A tryptophan lies just ahead of a pair of cysteines in the target, a thioredoxin family protein from Bacteroidota. The binder was a 63-residue miniprotein with two helices. All structures and binding effects described here were computed rather than measured.

Target sequence: MVPGKQDLYAQKTESQNSFQVYKVYADAGYELKYAKERALKAHKNIIIFVGGNWCVWCKRLDAFLNNDPQITAALGEYEVMHINYSKENKNEKILAELNNPQQFGFPVIVLLDDKGNYMATQNTGDLESGKSYSKEKVMDFLHKWSFKNINNQ

Starting binder: EEEEEEEENELFIDAMMALDEAQFKIIQLYGEDGSPEVREILDAMDEIRRAMKKLMREKKEKQ

Predicted structure:
């Protein structure tokens, strides 16, 4: 089936006008279960972005991470997951199991190893540069926690 | 104790979410590259956010 031009325009306009990276109504505990299975099979550590579509700096981080091929390649070494925190769905049970990263504000990053064991919480304020992020700091961070680096490969 | 710390965390998170919601709406109304006044407002909101995070971090370290 080939959608009409009007349908494509409406779909494209909606995507361009709103930031929807975070799945507001998803059960993040359920999603993490499957992320852990994929991570183990792929020999990847898990990087979890915690935030929401209401969050200005979450939008800035997402734009930054998708704007550079080197950063995109570095993220490819991880199982990437997003956990929504919003008035509609706070995912409180799973976030408590991850040491309540929301207490540090948003966005915040949680690192798990390939078996799903907690490794670290990274305050993304430490990675900021101006109204965006520092490529050098973000690349160093992604290398530091990668499966290959953690396991001396 | 633990109850007081949880209430403080909820207040902090609520305040941060309200600030970000307001900033997001201002950007929707005027654009991020709007007038000098809009840029001044957005810059001030970023500074307030950084100050709030610093205050909360310092409070937790003293507890």
């Amino acid at each position: 089936m080939v959608p009409g031009k009007q349908d494509l325009y409406a779909q494209k306009t909606e995507s361009q006008n709103s930031f929807q990276v975070y799945k507001v109504y998803a059960d993040a505990g359920y999603e993490l279960k499957y992320a852990k299975e994929r991570a183990l099979k792929a020999h990847k550590n898990i990087i979890i972005f915690v935030g929401g579509n209401w969050c200005v700096w979450c939008k800035r981080l997402d734009a930054f991470l998708n704007n550079d091929p080197q950063i995109t390649a570095a993220l490819g070494e991880y199982e990437v997951m997003h956990i929504n925190y919003s008035k509609e769905n706070k995912n409180e049970k799973i976030l408590a199991e991850l040491n309540n990263p929301q207490q540090f504000g948003f966005p915040v990053i949680v690192l798990l190893d390939d078996k799903g064991n907690y490794m670290a919480t990274q305050n993304t304020g430490d990675l900021e540069s101006g109204k965006s992020y520092s490529k050098e700091k973000v690349m160093d961070f992604l290398h530091k926690w990668s499966f290959k680096n953690i396991n001396n490969q | 104790e633990e109850e007081e710390e949880e209430e403080e965390n909820e207040l902090f998170i609520d305040a941060m979410m309200a600030l970000d919601e307001a900033q997001f709406k201002i950007i929707q109304l005027y654009g991020e590259d709007g007038s000098p006044e809009v840029r001044e407002i957005l810059d001030a909101m970023d500074e307030i956010r950084r100050a709030m995070k610093k205050l909360m971090r310092e409070k937790k370290e003293k507890q």

The binder's first helix lay against that tryptophan, Trp54, and its second against target Trp57. Below, mutated residues always belong to the binder and their contact partners to the target.

## Step 1: F24Y+D43I+K60S

Phe24 grazed Val56, Asp43 formed a salt bridge with Lys131, and Lys60 hydrogen-bonded to Gln103. Predicted affinity was essentially unchanged, so the starting design remained the running best. Tyr24 packed against Gln16, Trp54 and Val56, while both polar links vanished. Gains and losses may have cancelled.

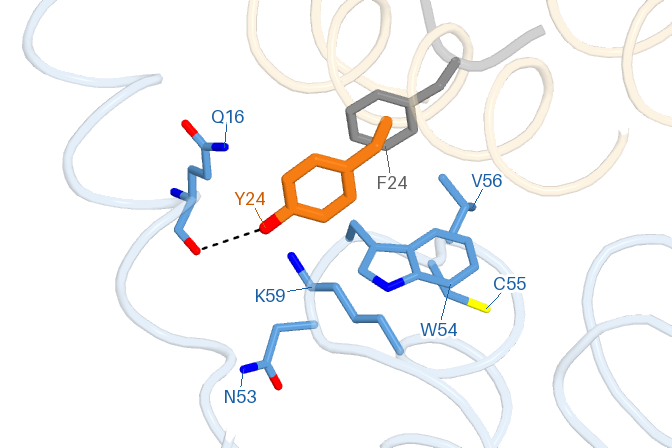
F24Y near target Gln16, Trp54 and Val56, with the old side chain gray, the new one orange and target residues blue. These views use one predicted model apiece and draw its polar contacts as dashes; a bond that most other predictions lack is treated as absent in the text.

## Step 2: D46H

Asp46 packed against and hydrogen-bonded to Trp57, and formed salt bridges with Arg60 and Lys131. The mutant was a poorer predicted binder and was dropped. It could not be placed reliably on the target, probably because histidine lacks the negative charge that suits those basic neighbours.

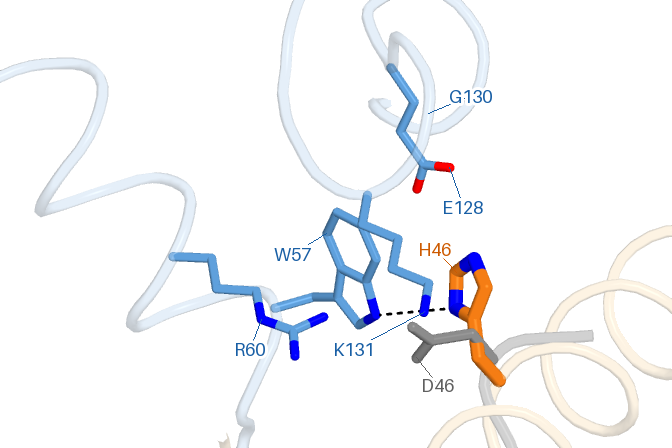
D46H with target Trp57, Arg60 and Lys131.

## Step 3: I13F+R49L+K60Q

Ile13 touched Tyr85, Gln102 and Phe106; Arg49 lay against Trp57 and hydrogen-bonded to the Phe106 backbone; Lys60 bonded to Gln103. This set was expected to reduce affinity and was discarded. No dependable pose emerged. Leucine cannot make arginine's side-chain hydrogen bond, but no single mutation can be blamed.

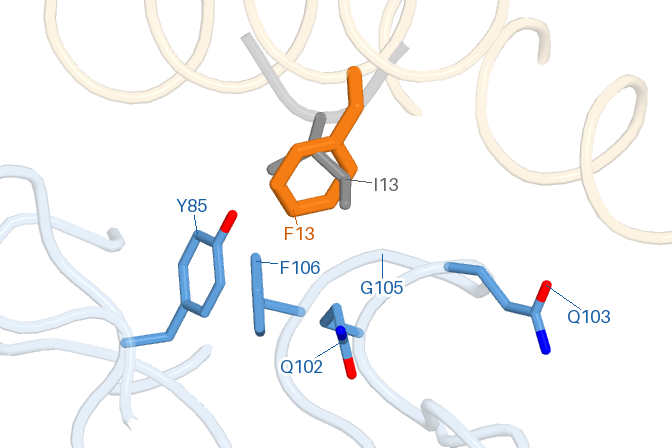
I13F with target Tyr85, Gln102 and Phe106.

## Step 4: N9R+M17F+M56Q

Asn9 brushed Gln103, Met17 packed against Trp54, Tyr85 and Ser86, and Met56 had no lasting partner. Together the mutations were expected to enhance affinity, and this design became the running best. Arg9 settled against Gln103, Phe17 added Lys87 to methionine's contacts, and Gln56 stayed free. A ring plausibly suits the aromatic patch, though its contribution was not isolated.

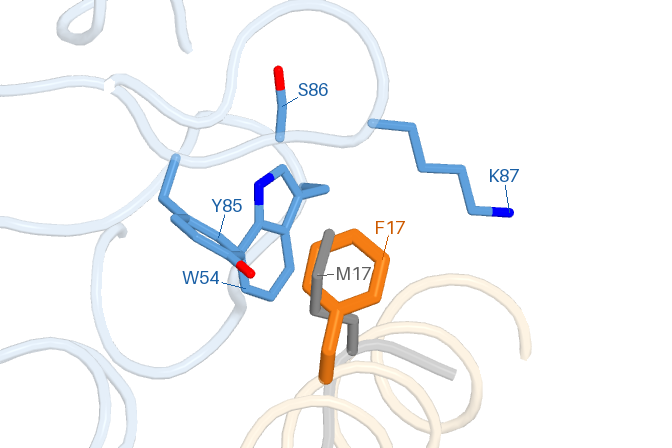
M17F with target Trp54, Tyr85, Ser86 and Lys87.

## Step 5: E6K

Glu6 made no steady contact with the target. Reversing its charge left predicted affinity about the same, and the mutation was not kept. Lys6 also found no partner, which probably explains the indifference.

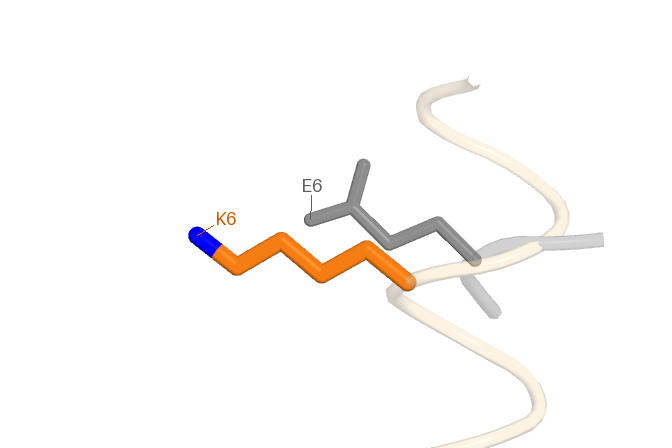
E6K, with no target residue near enough to draw.

## Step 6: E21W

Glu21 formed a salt bridge with Lys87. The mutant was a comparable predicted binder, so the running best stood. Trp21 gave up the bridge and packed against Trp54, apparently an even trade.

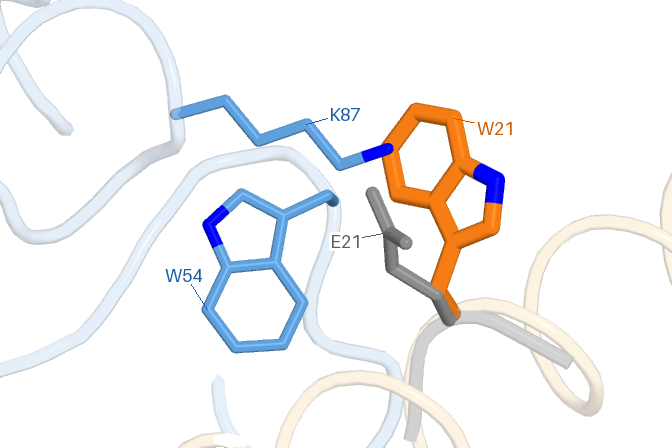
E21W with target Trp54 and Lys87.

## Step 7: Q23R+E32F+R50K

Gln23 rested on Val56, Glu32 paired with Arg60, and Arg50 paired with Glu128 while hydrogen-bonding to the Gly130 backbone. The result was a much poorer predicted binder and was abandoned. Its placement was uncertain. Removing an acid and adding a base near target Arg60 may have been unfavorable, but the individual effects are unknown.

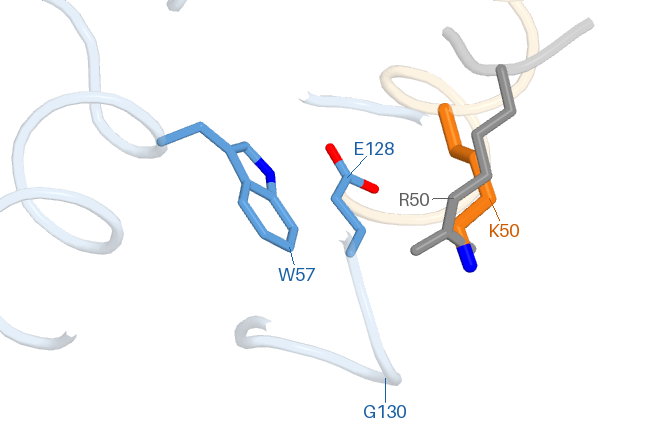
R50K with target Trp57, Glu128 and Gly130.

## Step 8: D20Q

Asp20 packed against Trp54. Its replacement was expected to enhance affinity greatly and entered the running best. Gln20 touched Trp54, Cys55 and Trp57, and hydrogen-bonded to the backbones of Val56, Trp57 and Phe106. Glutamine is longer than aspartate and can both donate and accept hydrogen bonds, so it likely reached these main-chain groups without burying a charge.

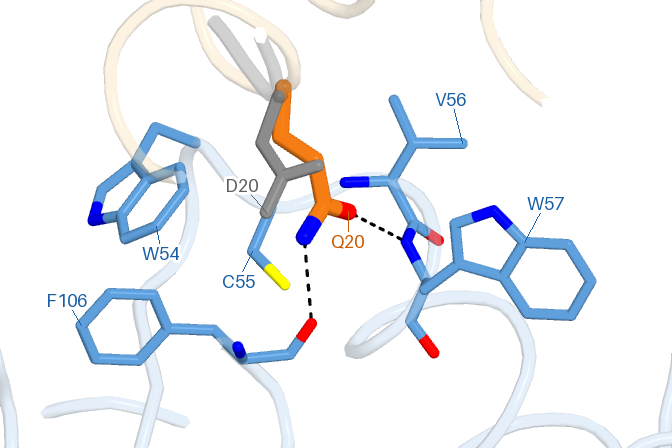
D20Q with target Trp54, Cys55, Val56, Trp57 and Phe106.

## Step 9: K53P

Lys53 hydrogen-bonded to Asn123. Proline made little difference to predicted affinity and was not retained. It only skimmed Phe104, suggesting that the lost bond mattered little. The contacts do not explain why a residue that usually disrupts helices was tolerated.

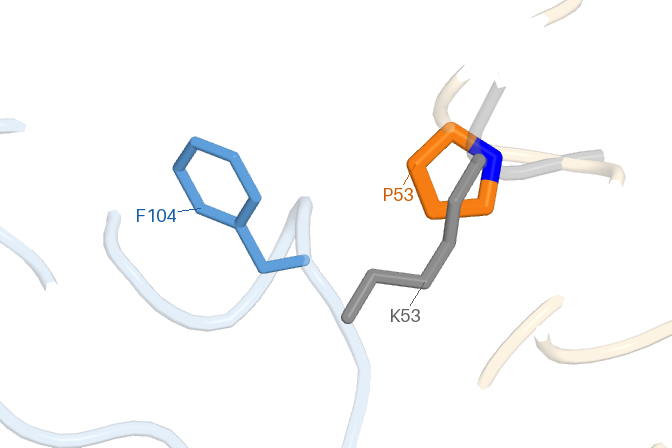
K53P near target Phe104, with the old binder laid onto the new pose.

## Step 10: Q23I

Gln23 leaned on Val56. Isoleucine was expected to reduce affinity sharply and was rejected. It still touched Val56, but binder Arg49 lost its hydrogen bond to the Phe106 backbone, and binder Arg50 lost contact with Trp57. The branched side chain may have shifted how the second helix sat.

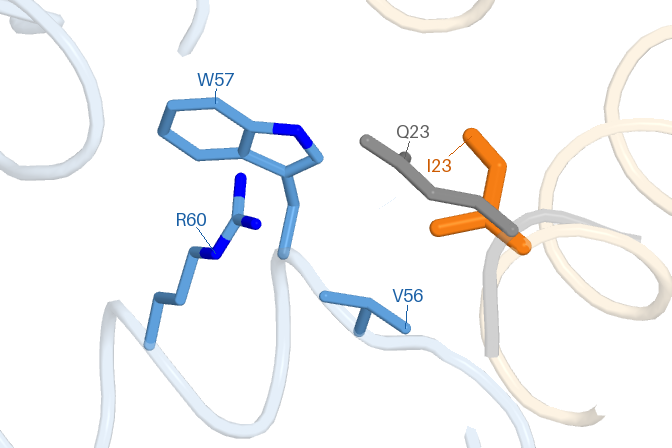
Q23I with target Val56, Trp57 and Arg60.

## Step 11: E21M

Glu21 still paired with Lys87. With methionine, predicted affinity held roughly level, and the running best was unchanged. Like tryptophan, Met21 exchanged the salt bridge for packing on Trp54, suggesting that either interaction serves here.

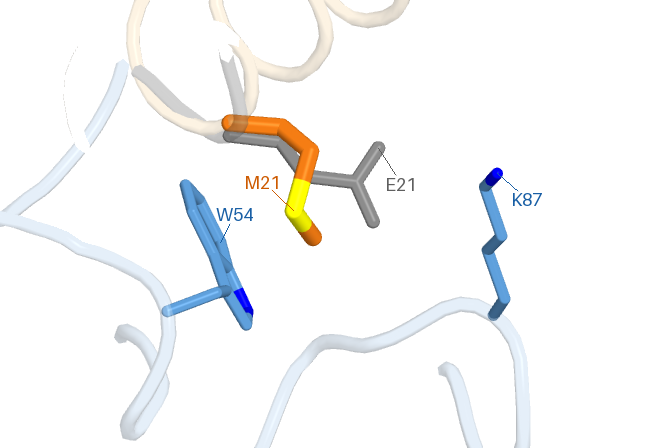
E21M with target Trp54 and Lys87.

## Step 12: R9E

Arg9 lay against Gln103. The mutant was neither a better nor a poorer predicted binder, and arginine stayed. Glu9 made only glancing contact with Gln103, so neither the charge nor the packing here seemed important.

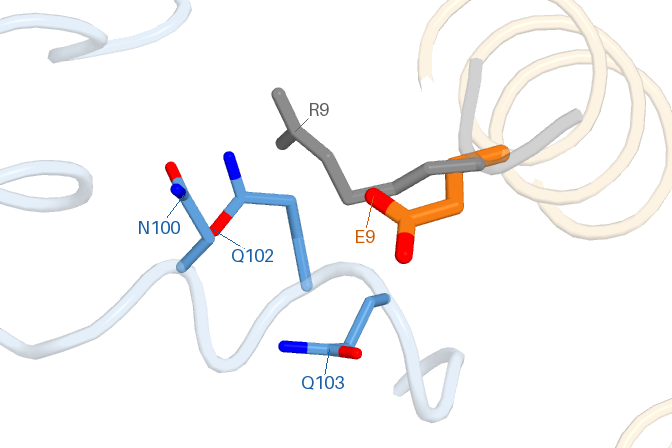
R9E with target Asn100, Gln102 and Gln103.

## Step 13: L55A

Leu55 had no persistent target contact. Shortening it gave a better predicted binder, the new running best. Ala55 made no contact either, but binder Glu21 gained packing on Trp54, and binder Phe24 on Lys59. Alanine favors helices and may have subtly adjusted the fold, though the contacts give no direct explanation.

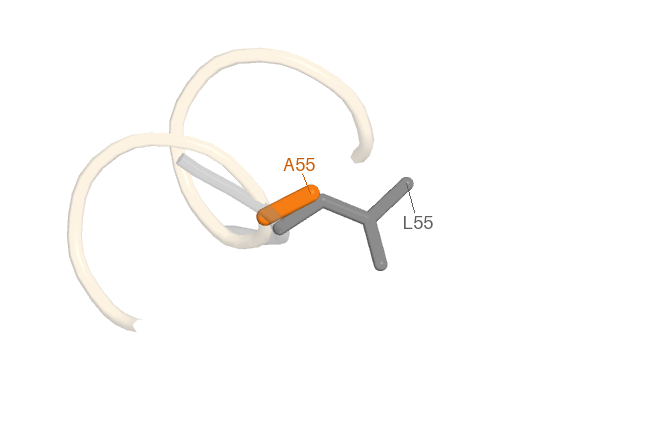
L55A, with no target residue within drawing range.

## Step 14: D46E

Asp46 engaged Trp57, Arg60 and Lys131. A large reduction in affinity was expected from lengthening it, and aspartate was kept. Glu46 held Trp57 and Arg60 but lost Lys131, while binder Arg49 and Arg50 lost the same contacts as in step 10. The extra methylene probably displaced this polar network, so charge alone seemed insufficient.

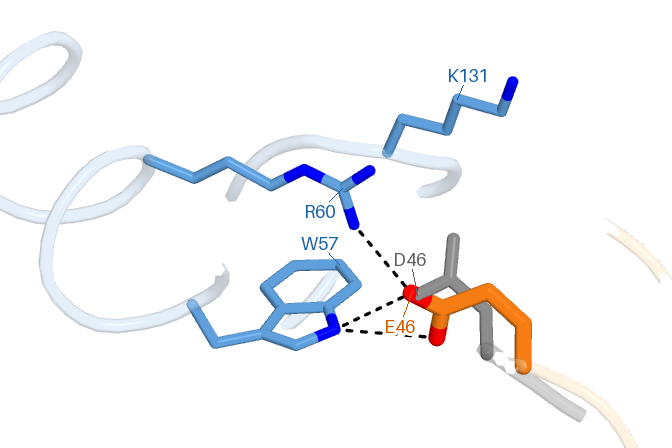
D46E with target Trp57, Arg60 and Lys131.

## Step 15: E7K+I41L+D46E

Glu7 and Ile41 had no steady partners, while Asp46 contacted Trp57, Arg60 and Lys131. This combination was a poorer predicted binder and was set aside. Lys7 and Leu41 remained free, Glu46 again missed Lys131, and binder Gln20 lost its bonds to the Val56 and Trp57 backbones. Given step 14, D46E was the likeliest cause.

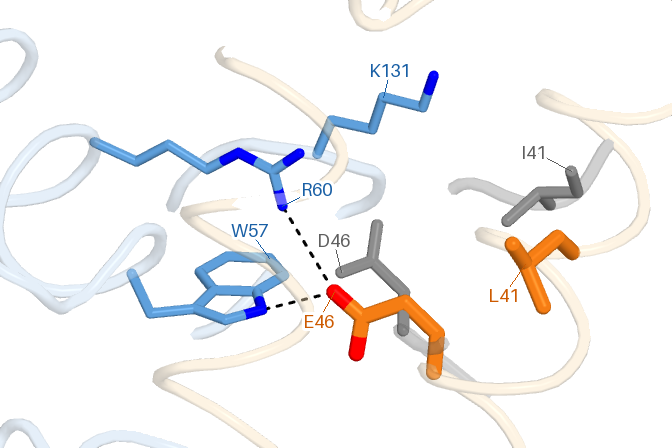
D46E and I41L, with target Trp57, Arg60 and Lys131.

## Step 16: I27V+K60A+Q63L

Ile27 packed against Val56, Lys60 bonded to Gln103, and Gln63 had no stable contact. These mutations were expected to reduce affinity substantially and were not adopted. Val27 still touched Val56, but Ala60 and Leu63 engaged nothing. Binder Gln20 lost Cys55 and its Val56 backbone bond, and binder Lys25 approached the like-charged Lys87. The helix may have slipped, though which mutation was responsible is unclear.

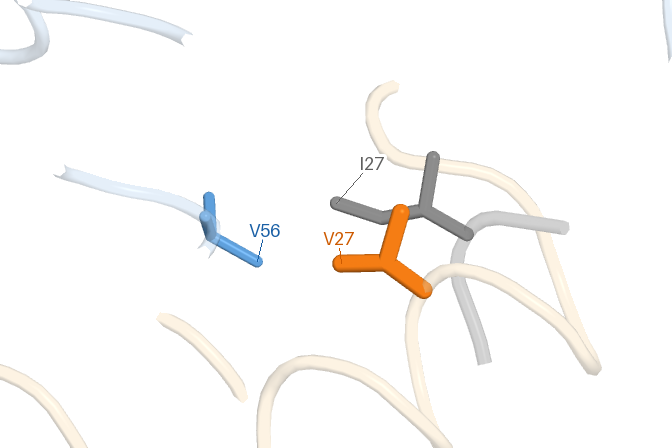
I27V with target Val56.

## What the predictions favor

The best design came from step 13 and carried N9R+M17F+D20Q+L55A+M56Q. It was a far better predicted binder than the start, with a confidently modelled interface.

Final binder: EEEEEEEERELFIDAMFALQEAQFKIIQLYGEDGSPEVREILDAMDEIRRAMKKAQREKKEKQ

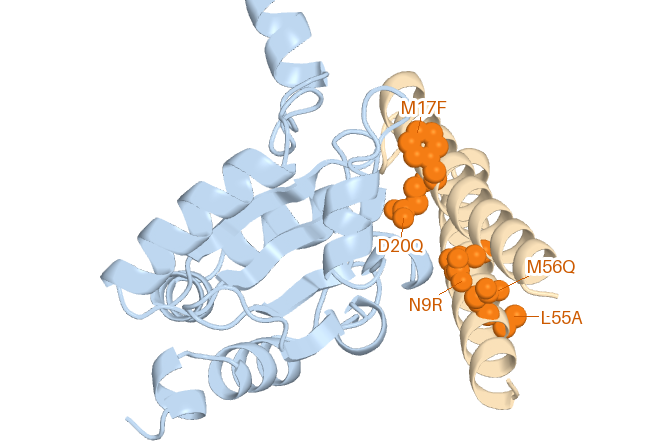
The final complex, with the target pale blue, the binder pale orange and side chains that differ from the start as orange spheres.

The predictions favor glutamine at binder position 20, reaching the backbone of target Val56, Trp57 and Phe106. Around it, nonpolar binder residues Ile13, Phe17, Phe24 and Ile27 covered target Tyr85, Trp54 and Val56, although their individual contributions were not established. On the second helix, the models favor a short acid, Asp46, meeting target Trp57, Arg60 and Lys131, with binder Arg49 and Arg50 alongside. Alanine was preferred to leucine at binder position 55, away from the interface.

Binder positions 6, 9, 21 and 53 tolerated the substitutions tried. The predictions argue against histidine or glutamate at 46 and isoleucine in place of Gln23, and more tentatively against changes that loosen the backbone hydrogen bonds made by binder Gln20 and Arg49.